An antibody Fv against a lipocalin-like protein from Bacteroidales

The binder covered two neighbouring features of a lipocalin-like domain-containing protein from Bacteroidales: a sheet bearing aromatic, aliphatic and amide side chains, and a proline-rich loop leading into a helix. All structures and binding effects described here were computed, and none was measured.

Target sequence: MKKIALSAIALLLLSACGQELNTPLEGKWQMQQVESDGQVTTVDTIYFNFQNTLFMYQIYSPKSDSFRSEYGFNNMPDNNSIVIELTDNPVPVASFLPFTDWTEATRHYSVEKVDRKQLILKADNKKYTFRKF

Starting Fv: VH: EVQLQESGPSLVKPSQTLSLTCSVTGDSISRKTWSWIRKFPGNKLEYMGYIAPFGDKGYHPSLKSRISITRDTSKNQYYLQLNSVTTEDTATYYCARHPLAYWGQGTSVTVSS VL: DIVLTQSPATLSVTPGDSVSLSCRASQSISNFLHWYQQKSHESPRLLIKYATTLESGIPSRFSGSGSGTDFTLSINSVETEDFGMYFCQQLYTELYTFGGGTKLEIK

Backbone model:
């Protein structure tokens, strides 16, 4: 079964056994907009990257043409929830958070949509729309 | 307990490429950020750059055209390449883990014809 | 680039003296500054984390103070084992930088 494959059957069985490795979430996502209090703001400088249990929060600064990145872990308690924890890597989380709308090192999201092209996350009465990057 | 150990040549000729290896035990390199630092004669430290999870890299601006930091997660090693060296690159080279509480022992490199 | 300026460059003291070493940042770095000691032929040793927090296993005669742009490492009653180089390092940005160092030497 693990051998080769029978690609469709092997993929289905892996999904059944290790469903937390949902392939649609994997990869890099560019934020497109944030909806809060009835207002929609275009945001295209923020990137989330998911690789198994690893996570990256990346912010592009156009004025300095530079990036700021913080790493951590992601966990999906179920198919509709993501918990992300930033882990003082490469800098202390406290020096990174002021550039984000996070108030602490851990953020809980509900997943409104995830497919091959779009990711929509919700937290704290905000809705975040991402495109696959 | 995390241990880092540098290895590579102690003598490199000008214009050649300096290549160093950092071997890591007691931790997986895929999950943390790892750096190269050097100490010049005269006791100045220079942060050279890093490799982070996902393979992301950052380099000191003065070295950006000459430096490359890479890794091999299957060997639990990461590497420094510094191209086109001059005598000004003579230094003790250290590998270290962010936020720099764990350092290797250092390796002395002389650039001389 | 965040520049860290250490002063004095050299500090000559007798064992038992109390000393203060200065580190100034070119911009505010809050408390994201570490202090290191490096003796001859050794790797740097972390002394103080986040400007004021003593690293585990470091003698209590070492202390750190300051925030923003001005930081101080203090050694109360210098011992013979304390002579060597002292460096400050910022970790406010992912490309760390070091100060130029202060040499603590016997008078």
């Amino acid at each position: 079964m693990k051998k080769i494959a029978l690609s469709a059957i092997a993929l289905l069985l892996l999904s059944a056994c290790g469903q937390e490795l949902n392939t649609p979430l994997e990869g890099k996502w560019q934020m497109q907009q944030v909806e809060s209090d009835g207002q929609v703001t275009t945001v295209d400088t923020i990137y989330f990257n998911f690789q198994n249990t690893l996570f990256m929060y990346q912010i592009y600064s156009p004025k300095s043409d530079s990036f700021r990145s913080e790493y951590g872990f992601n966990n999906m308690p179920d198919n509709n929830s993501i918990v992300i924890e930033l882990t003082d890597n490469p800098v202390p989380v406290a020096s990174f958070l002021p550039f984000t709308d996070w108030t602490e090192a851990t953020r809980h999201y509900s997943v409104e949509k995830v497919d091959r092209k779009q990711l929509i996350l919700k937290a704290d009465n905000k809705k975040y729309t991402f495109r696959k990057f | 307990e995390v241990q880092l150990q540098e290895s590579g040549p102690s003598l490199v000729k000008p214009s050649q490429t300096l290549s160093l290896t950092c071997s890591v035990t007691g931790d997986s390199i895929s999950r943390k950020t790892w750096s190269w630092i050097r100490k010049f004669p005269g006791n100045k430290l220079e942060y050279m750059g890093y490799i982070a999870p996902f393979g992301d890299k950052g380099y000191h601006p003065s070295l950006k055209s000459r430096i490359s930091i890479t890794r091999d997660t299957s060997k639990n090693q990461y590497y420094l390449q510094l191209n086109s060296v001059t005598t000004e690159d003579t230094a003790t080279y250290y590998c270290a883990r962010h936020p720099l509480a764990y350092w290797g022992q250092g390796t002395s490199v002389t650039v001389s014809s | 680039d965040i520049v860290l300026t250490q002063s004095p460059a050299t500090l000559s003291v007798t064992p038992g003296d109390s000393v203060s070493l200065s580190c100034r940042a070119s911009q505010s770095i809050s408390n994201f500054l570490h202090w290191y000691q490096q003796k001859s032929h050794e790797s740097p040793r972390l002394l103080i984390k986040y400007a004021t927090t003593l690293e585990s296993g470091i003698p209590s005669r070492f202390s750190g103070s300051g925030s923003g742009t001005d930081f101080t490492l203090s050694i109360n009653s210098v011992e013979t084992e304390d002579f060597g180089m002292y460096f400050c390092q910022q970790l406010y940005t992912e490309l760390y930088t070091f100060g130029g160092g202060t040499k603590l030497e016997i008078k």

Residues are numbered sequentially along each chain. Binder residues are marked VH or VL, and unmarked ones belong to the target. At the start, CDR-H2 lay against the sheet around Leu54, Met56 and Tyr71, CDR-H1 spanned Phe73 and Asn89, and CDR-H3 and the VL loops met the stretch from Pro90 to Ser95.

Step 1. Put simply, changing VH arginine 31 to serine made the predicted binding tighter, and the edit was kept. Both residues, in CDR-H1, rested against Phe73 and hydrogen-bonded to Asn89 through their backbone. The contacts did not explain the gain, though they suggested that the long, positive side chain was dispensable.

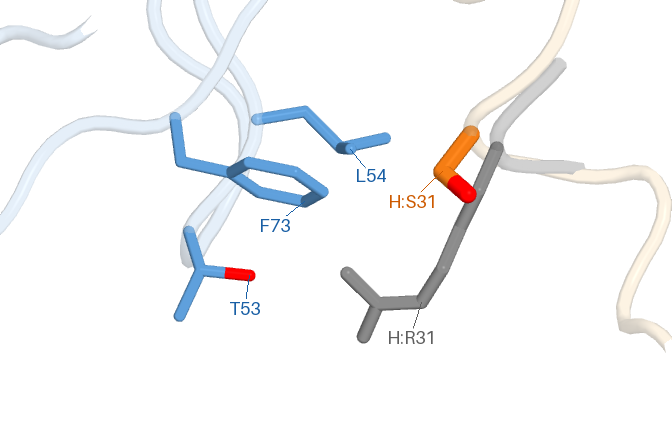
VH arginine 31 (gray) to serine (orange), with target Thr53, Leu54 and Phe73 (blue). Dashes in these pictures mark polar contacts in a single prediction; the text goes by what most predictions agree on, which may be fewer bonds.

Step 2. When VL glutamate 94 to alanine was applied, computed binding went up, and this edit too was retained. The CDR-L3 residue touched Pro90 before and after. A methyl group may have supplied that contact without the cost of holding a carboxylate beside a nonpolar ring.

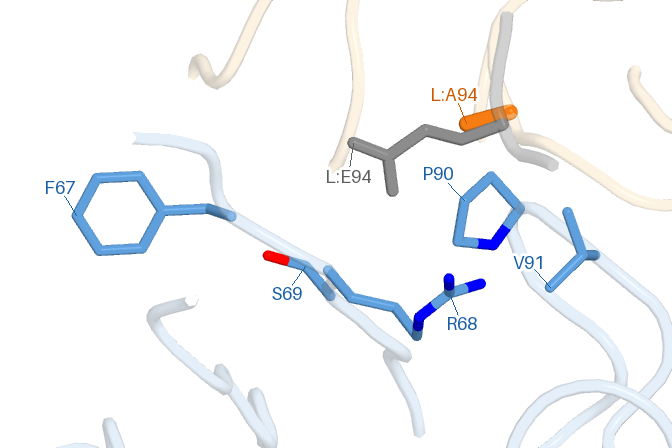
VL glutamate 94 to alanine, with target Arg68, Pro90 and Val91.

Step 3. VH proline 53 to alanine with VL tyrosine 96 to lysine, set against the best design so far, was predicted to bind far more weakly and was dropped. VH Ala53 still met Tyr71, and VL Lys96 still hydrogen-bonded to the Pro90 backbone. Elsewhere, VH His98 gained packing against Pro90, but VH Ser31 lost its packing with Phe73, as did VH Asp56 with Tyr71. A more flexible CDR-H2 or a partly buried lysine charge could have been responsible.

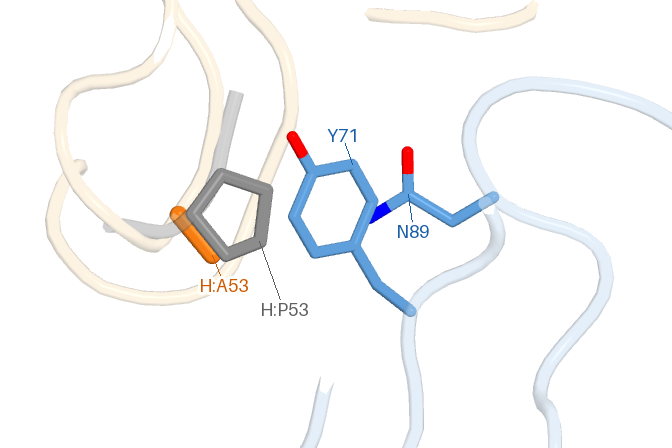
VH proline 53 to alanine, with target Tyr71 and Asn89.

Step 4. On introducing VH serine 30 to isoleucine, what we saw was roughly steady predicted binding, so serine stayed. Isoleucine made proper contact with Leu54, which serine had only grazed, but this extra nonpolar contact from CDR-H1 brought no evident benefit.

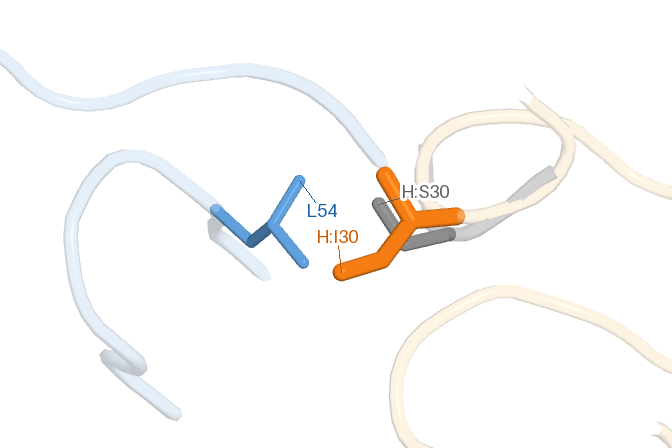
VH serine 30 to isoleucine, with target Leu54.

Step 5. With VH proline 99 to leucine and VL tyrosine 92 to methionine, modelled binding came out stronger than for the best design so far, and both were carried forward. In CDR-H3, where proline had made no lasting contact, leucine settled against Val91 and Pro92. Its neighbour VH His98 moved its hydrogen bond from the backbone of Pro90 to that of Asp88 and packed against Asn89 and Pro90. VL Met92 only brushed Val91 and Ser95, whereas tyrosine had leaned on Ser95. Better coverage of the nonpolar loop was a plausible cause, although this step could not apportion the credit.

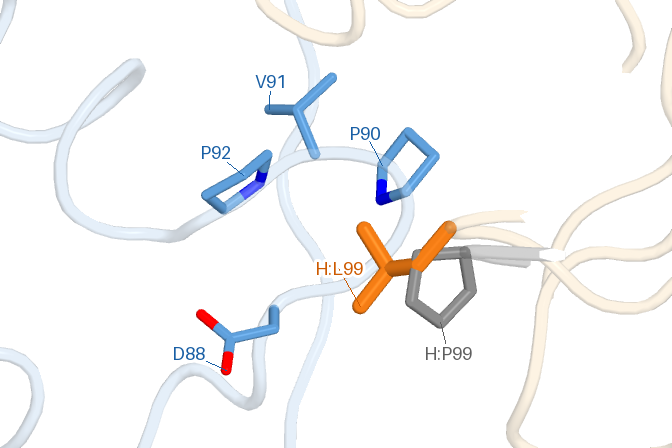
VH proline 99 to leucine, with target Asp88, Pro90, Val91 and Pro92.

Step 6. The bottom line on VH serine 31 to tryptophan with VL threonine 93 to glycine was poorer predicted binding, and neither was kept. Tryptophan preserved the contacts with Phe73 and Asn89 and added Leu54, while VL residue 93 scarcely reached Val91 in either form. These contacts left the loss unexplained; either the indole's bulk or glycine's flexibility might have contributed.

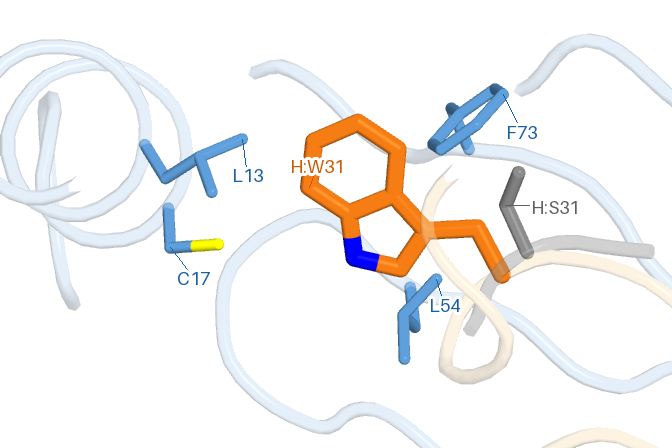
VH serine 31 to tryptophan, with target Leu13, Cys17, Leu54 and Phe73.

Step 7. In short, VH phenylalanine 54 to threonine with VL leucine 91 to histidine made the Fv hold far less tightly in the prediction, and both were discarded. The phenyl ring had nestled among Asn49, Gln51, Leu54, Phe55, Met56 and Tyr71, and the leucine had lain against Pro92. The variant could not be placed reliably, so its contacts were unknown. Putting a polar side chain at either packing site could have been costly.

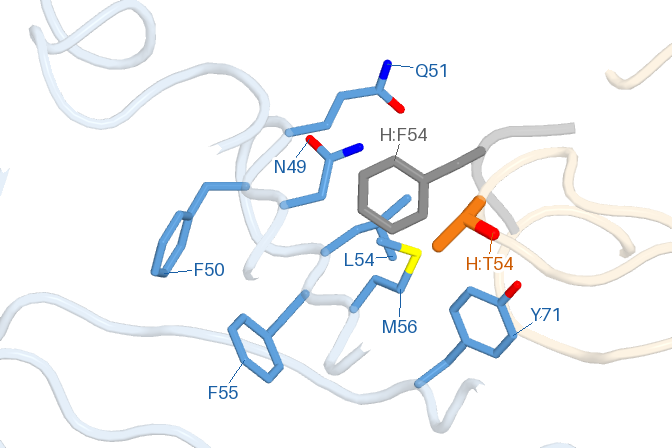
VH phenylalanine 54 to threonine, laid onto the earlier design's pose, with target Asn49, Gln51, Leu54, Met56 and Tyr71.

Step 8. When VH threonine 33 to leucine was applied, computed binding fell sharply, and threonine remained. Leucine kept the packing against Pro90 and a backbone hydrogen bond to Asn89, but lacked the hydroxyl for threonine's second bond to that residue. Packing of VH Asp56 with Tyr71 and VH His98 with Pro90 also disappeared, suggesting that the larger side chain disturbed its neighbours.

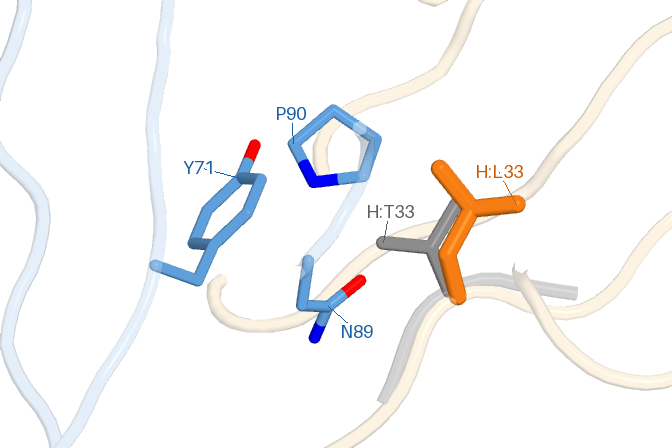
VH threonine 33 to leucine, with target Tyr71, Asn89 and Pro90.

Step 9. Compared with the best design so far, VH alanine 52 to isoleucine with VH phenylalanine 54 to leucine gave much weaker predicted binding, and the pair was set aside. Alanine had sat against Tyr71, beside the phenyl ring's broad footing on the sheet. No trustworthy arrangement emerged for the variant, so crowding by isoleucine and loss of the flat aromatic surface both remained conjectures.

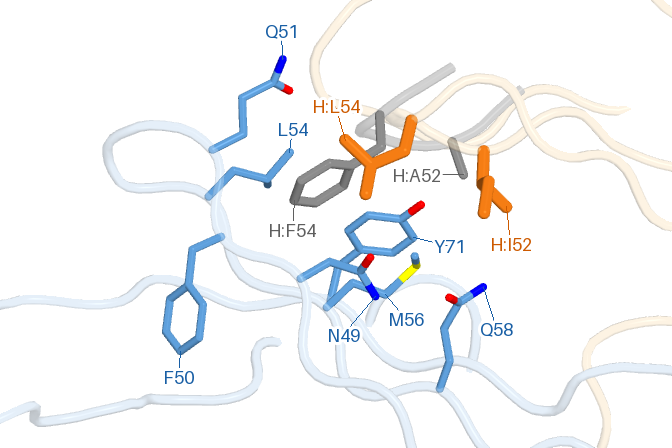
VH alanine 52 to isoleucine and VH phenylalanine 54 to leucine, with target Asn49, Gln51, Leu54, Met56 and Tyr71.

Step 10. On introducing VH threonine 33 to alanine, we saw looser modelled binding, and the edit was not adopted. Alanine retained the backbone bond to Asn89 and the contact with Pro90, losing only the side-chain hydrogen bond. Since both a smaller and a larger nonpolar residue had fared worse, the hydroxyl probably mattered in itself.

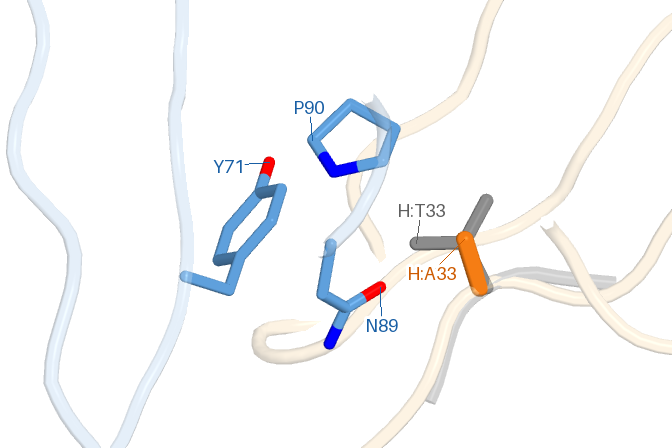
VH threonine 33 to alanine, with target Tyr71, Asn89 and Pro90.

Step 11. With VH aspartate 56 to asparagine and VL tyrosine 96 to phenylalanine, predicted binding came out far weaker than for the best design so far, which therefore stood. Asparagine kept aspartate's hydrogen bond to Tyr71 but not its packing. Phenylalanine, having no hydroxyl, lost the bond to the Pro90 backbone and merely skimmed Pro90 and Val91. Either edit could have contributed.

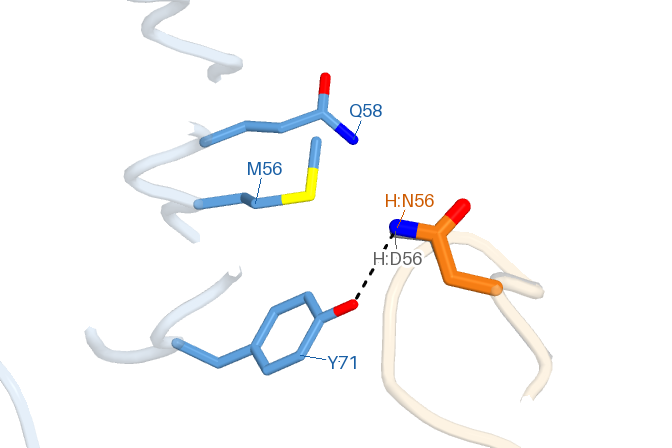
VH aspartate 56 to asparagine, with target Met56, Gln58 and Tyr71.

Step 12. The verdict on VL tyrosine 96 to leucine was much poorer computed binding, so tyrosine stayed. Leucine gave up the Pro90 hydrogen bond and found no persistent contact. VH His98 switched its bond from Asp88 back to Pro90 and left Asn89, while VH Leu99 came away from Val91. This single edit suggested that tyrosine's reach and hydroxyl both secured the target loop and helped align CDR-H3 with it.

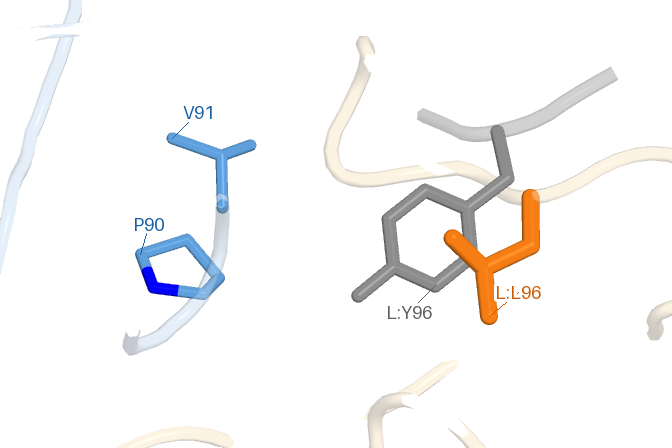
VL tyrosine 96 to leucine, with target Pro90 and Val91.

Step 13. Put simply, VH leucine 99 to threonine made the expected grip far looser, and it was rejected. The shorter, more polar residue lost Val91 and Pro92 and only just reached Asp88. The backbone bond from VH Thr33 to Asn89 also went, as did the bond from VH His98 to Asp88. Leucine's nonpolar packing thus appeared to support the hydrogen bonds around it.

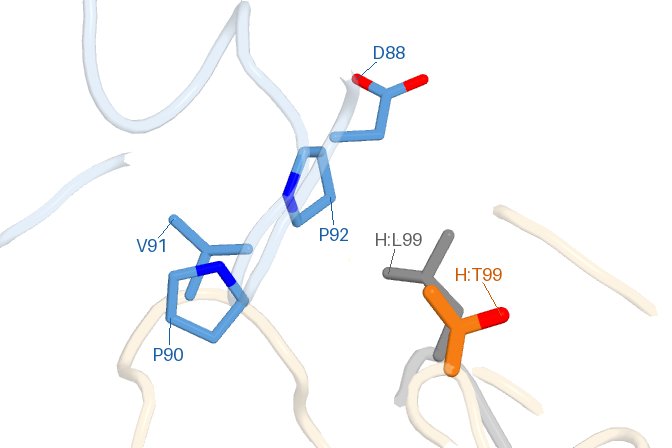
VH leucine 99 to threonine, with target Asp88, Pro90, Val91 and Pro92.

Step 14. Once VH proline 53 to tyrosine was applied, predicted binding dropped steeply, and proline was retained. Tyrosine still touched Tyr71 and added both packing with Leu54 and a hydrogen bond to the Phe55 backbone, yet VH Ser31 lost Phe73 and Asn89. The Phe73 contact had also vanished in the paired edit of step 3, so proline may have held CDR-H2 in a shape that let CDR-H1 seat.

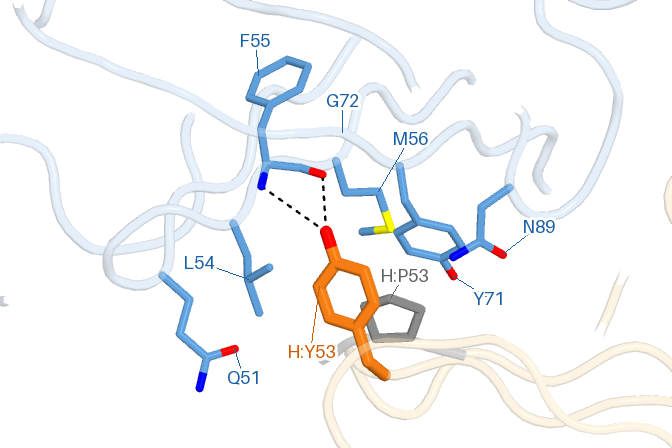
VH proline 53 to tyrosine, with target Leu54, Phe55, Tyr71 and Asn89.

Step 15. Against the best design so far, VH serine 31 to glutamate was about equivalent in modelled binding, and serine remained. Glutamate kept the Phe73 contact and the backbone bond to Asn89, and also reached Leu54. As in step 4, added contact with Leu54 yielded no clear advantage.

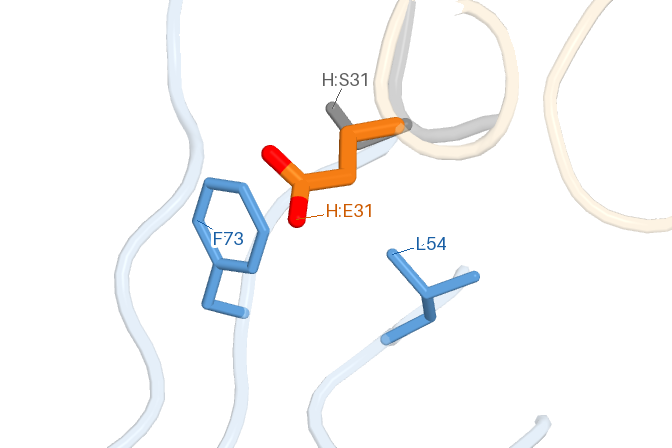
VH serine 31 to glutamate, with target Leu54 and Phe73.

Step 16. On introducing VL phenylalanine 32 to leucine, we saw looser predicted binding, and the edit was left out. The CDR-L1 ring had covered Pro92, Ala94 and Ser95, whereas leucine missed Ala94. The broader aromatic face probably fitted the junction of loop and helix better.

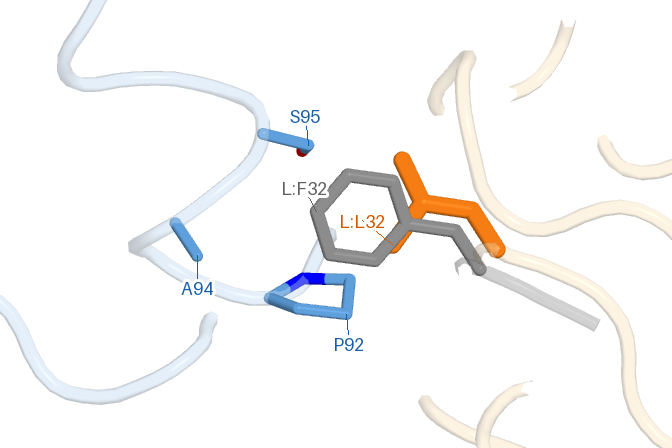
VL phenylalanine 32 to leucine, with target Pro92, Ala94 and Ser95.

The best design overall was the one reached in step 5. It combined VH arginine 31 to serine, VH proline 99 to leucine, VL tyrosine 92 to methionine and VL glutamate 94 to alanine. It was predicted to bind far better than the starting Fv, with a confidently modelled interface.

Final Fv: VH: EVQLQESGPSLVKPSQTLSLTCSVTGDSISSKTWSWIRKFPGNKLEYMGYIAPFGDKGYHPSLKSRISITRDTSKNQYYLQLNSVTTEDTATYYCARHLLAYWGQGTSVTVSS VL: DIVLTQSPATLSVTPGDSVSLSCRASQSISNFLHWYQQKSHESPRLLIKYATTLESGIPSRFSGSGSGTDFTLSINSVETEDFGMYFCQQLMTALYTFGGGTKLEIK

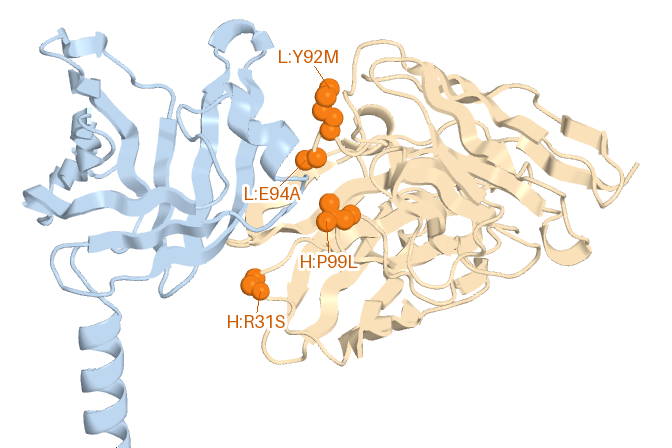
The final complex, with the target pale blue, the binder pale orange and side chains that differ from the start as orange spheres.

Along the target loop, the predictions favored specific hydrogen bonds surrounded by nonpolar packing. The bonds came from a small hydroxyl-bearing residue at VH 33 for Asn89 and a tyrosine at VL 96 for the Pro90 backbone, joined by VH His98, which was never edited. The preferred packing came from leucine at VH 99 over Val91 and Pro92, phenylalanine at VL 32 beside the helix, and a small, neutral residue at VL 94.

On the sheet, the predictions favored leaving CDR-H2 intact, with a small VH Ala52, a rigid VH Pro53, an aromatic VH Phe54 and a hydrogen-bonding VH Asp56, although only the proline was tested alone. VH 31 accepted serine or glutamate about equally. The changes to avoid, by these calculations, were removing the hydroxyls that held the target loop, shrinking the side chains that covered it, and adding bulk toward Leu54 at the expense of established contacts.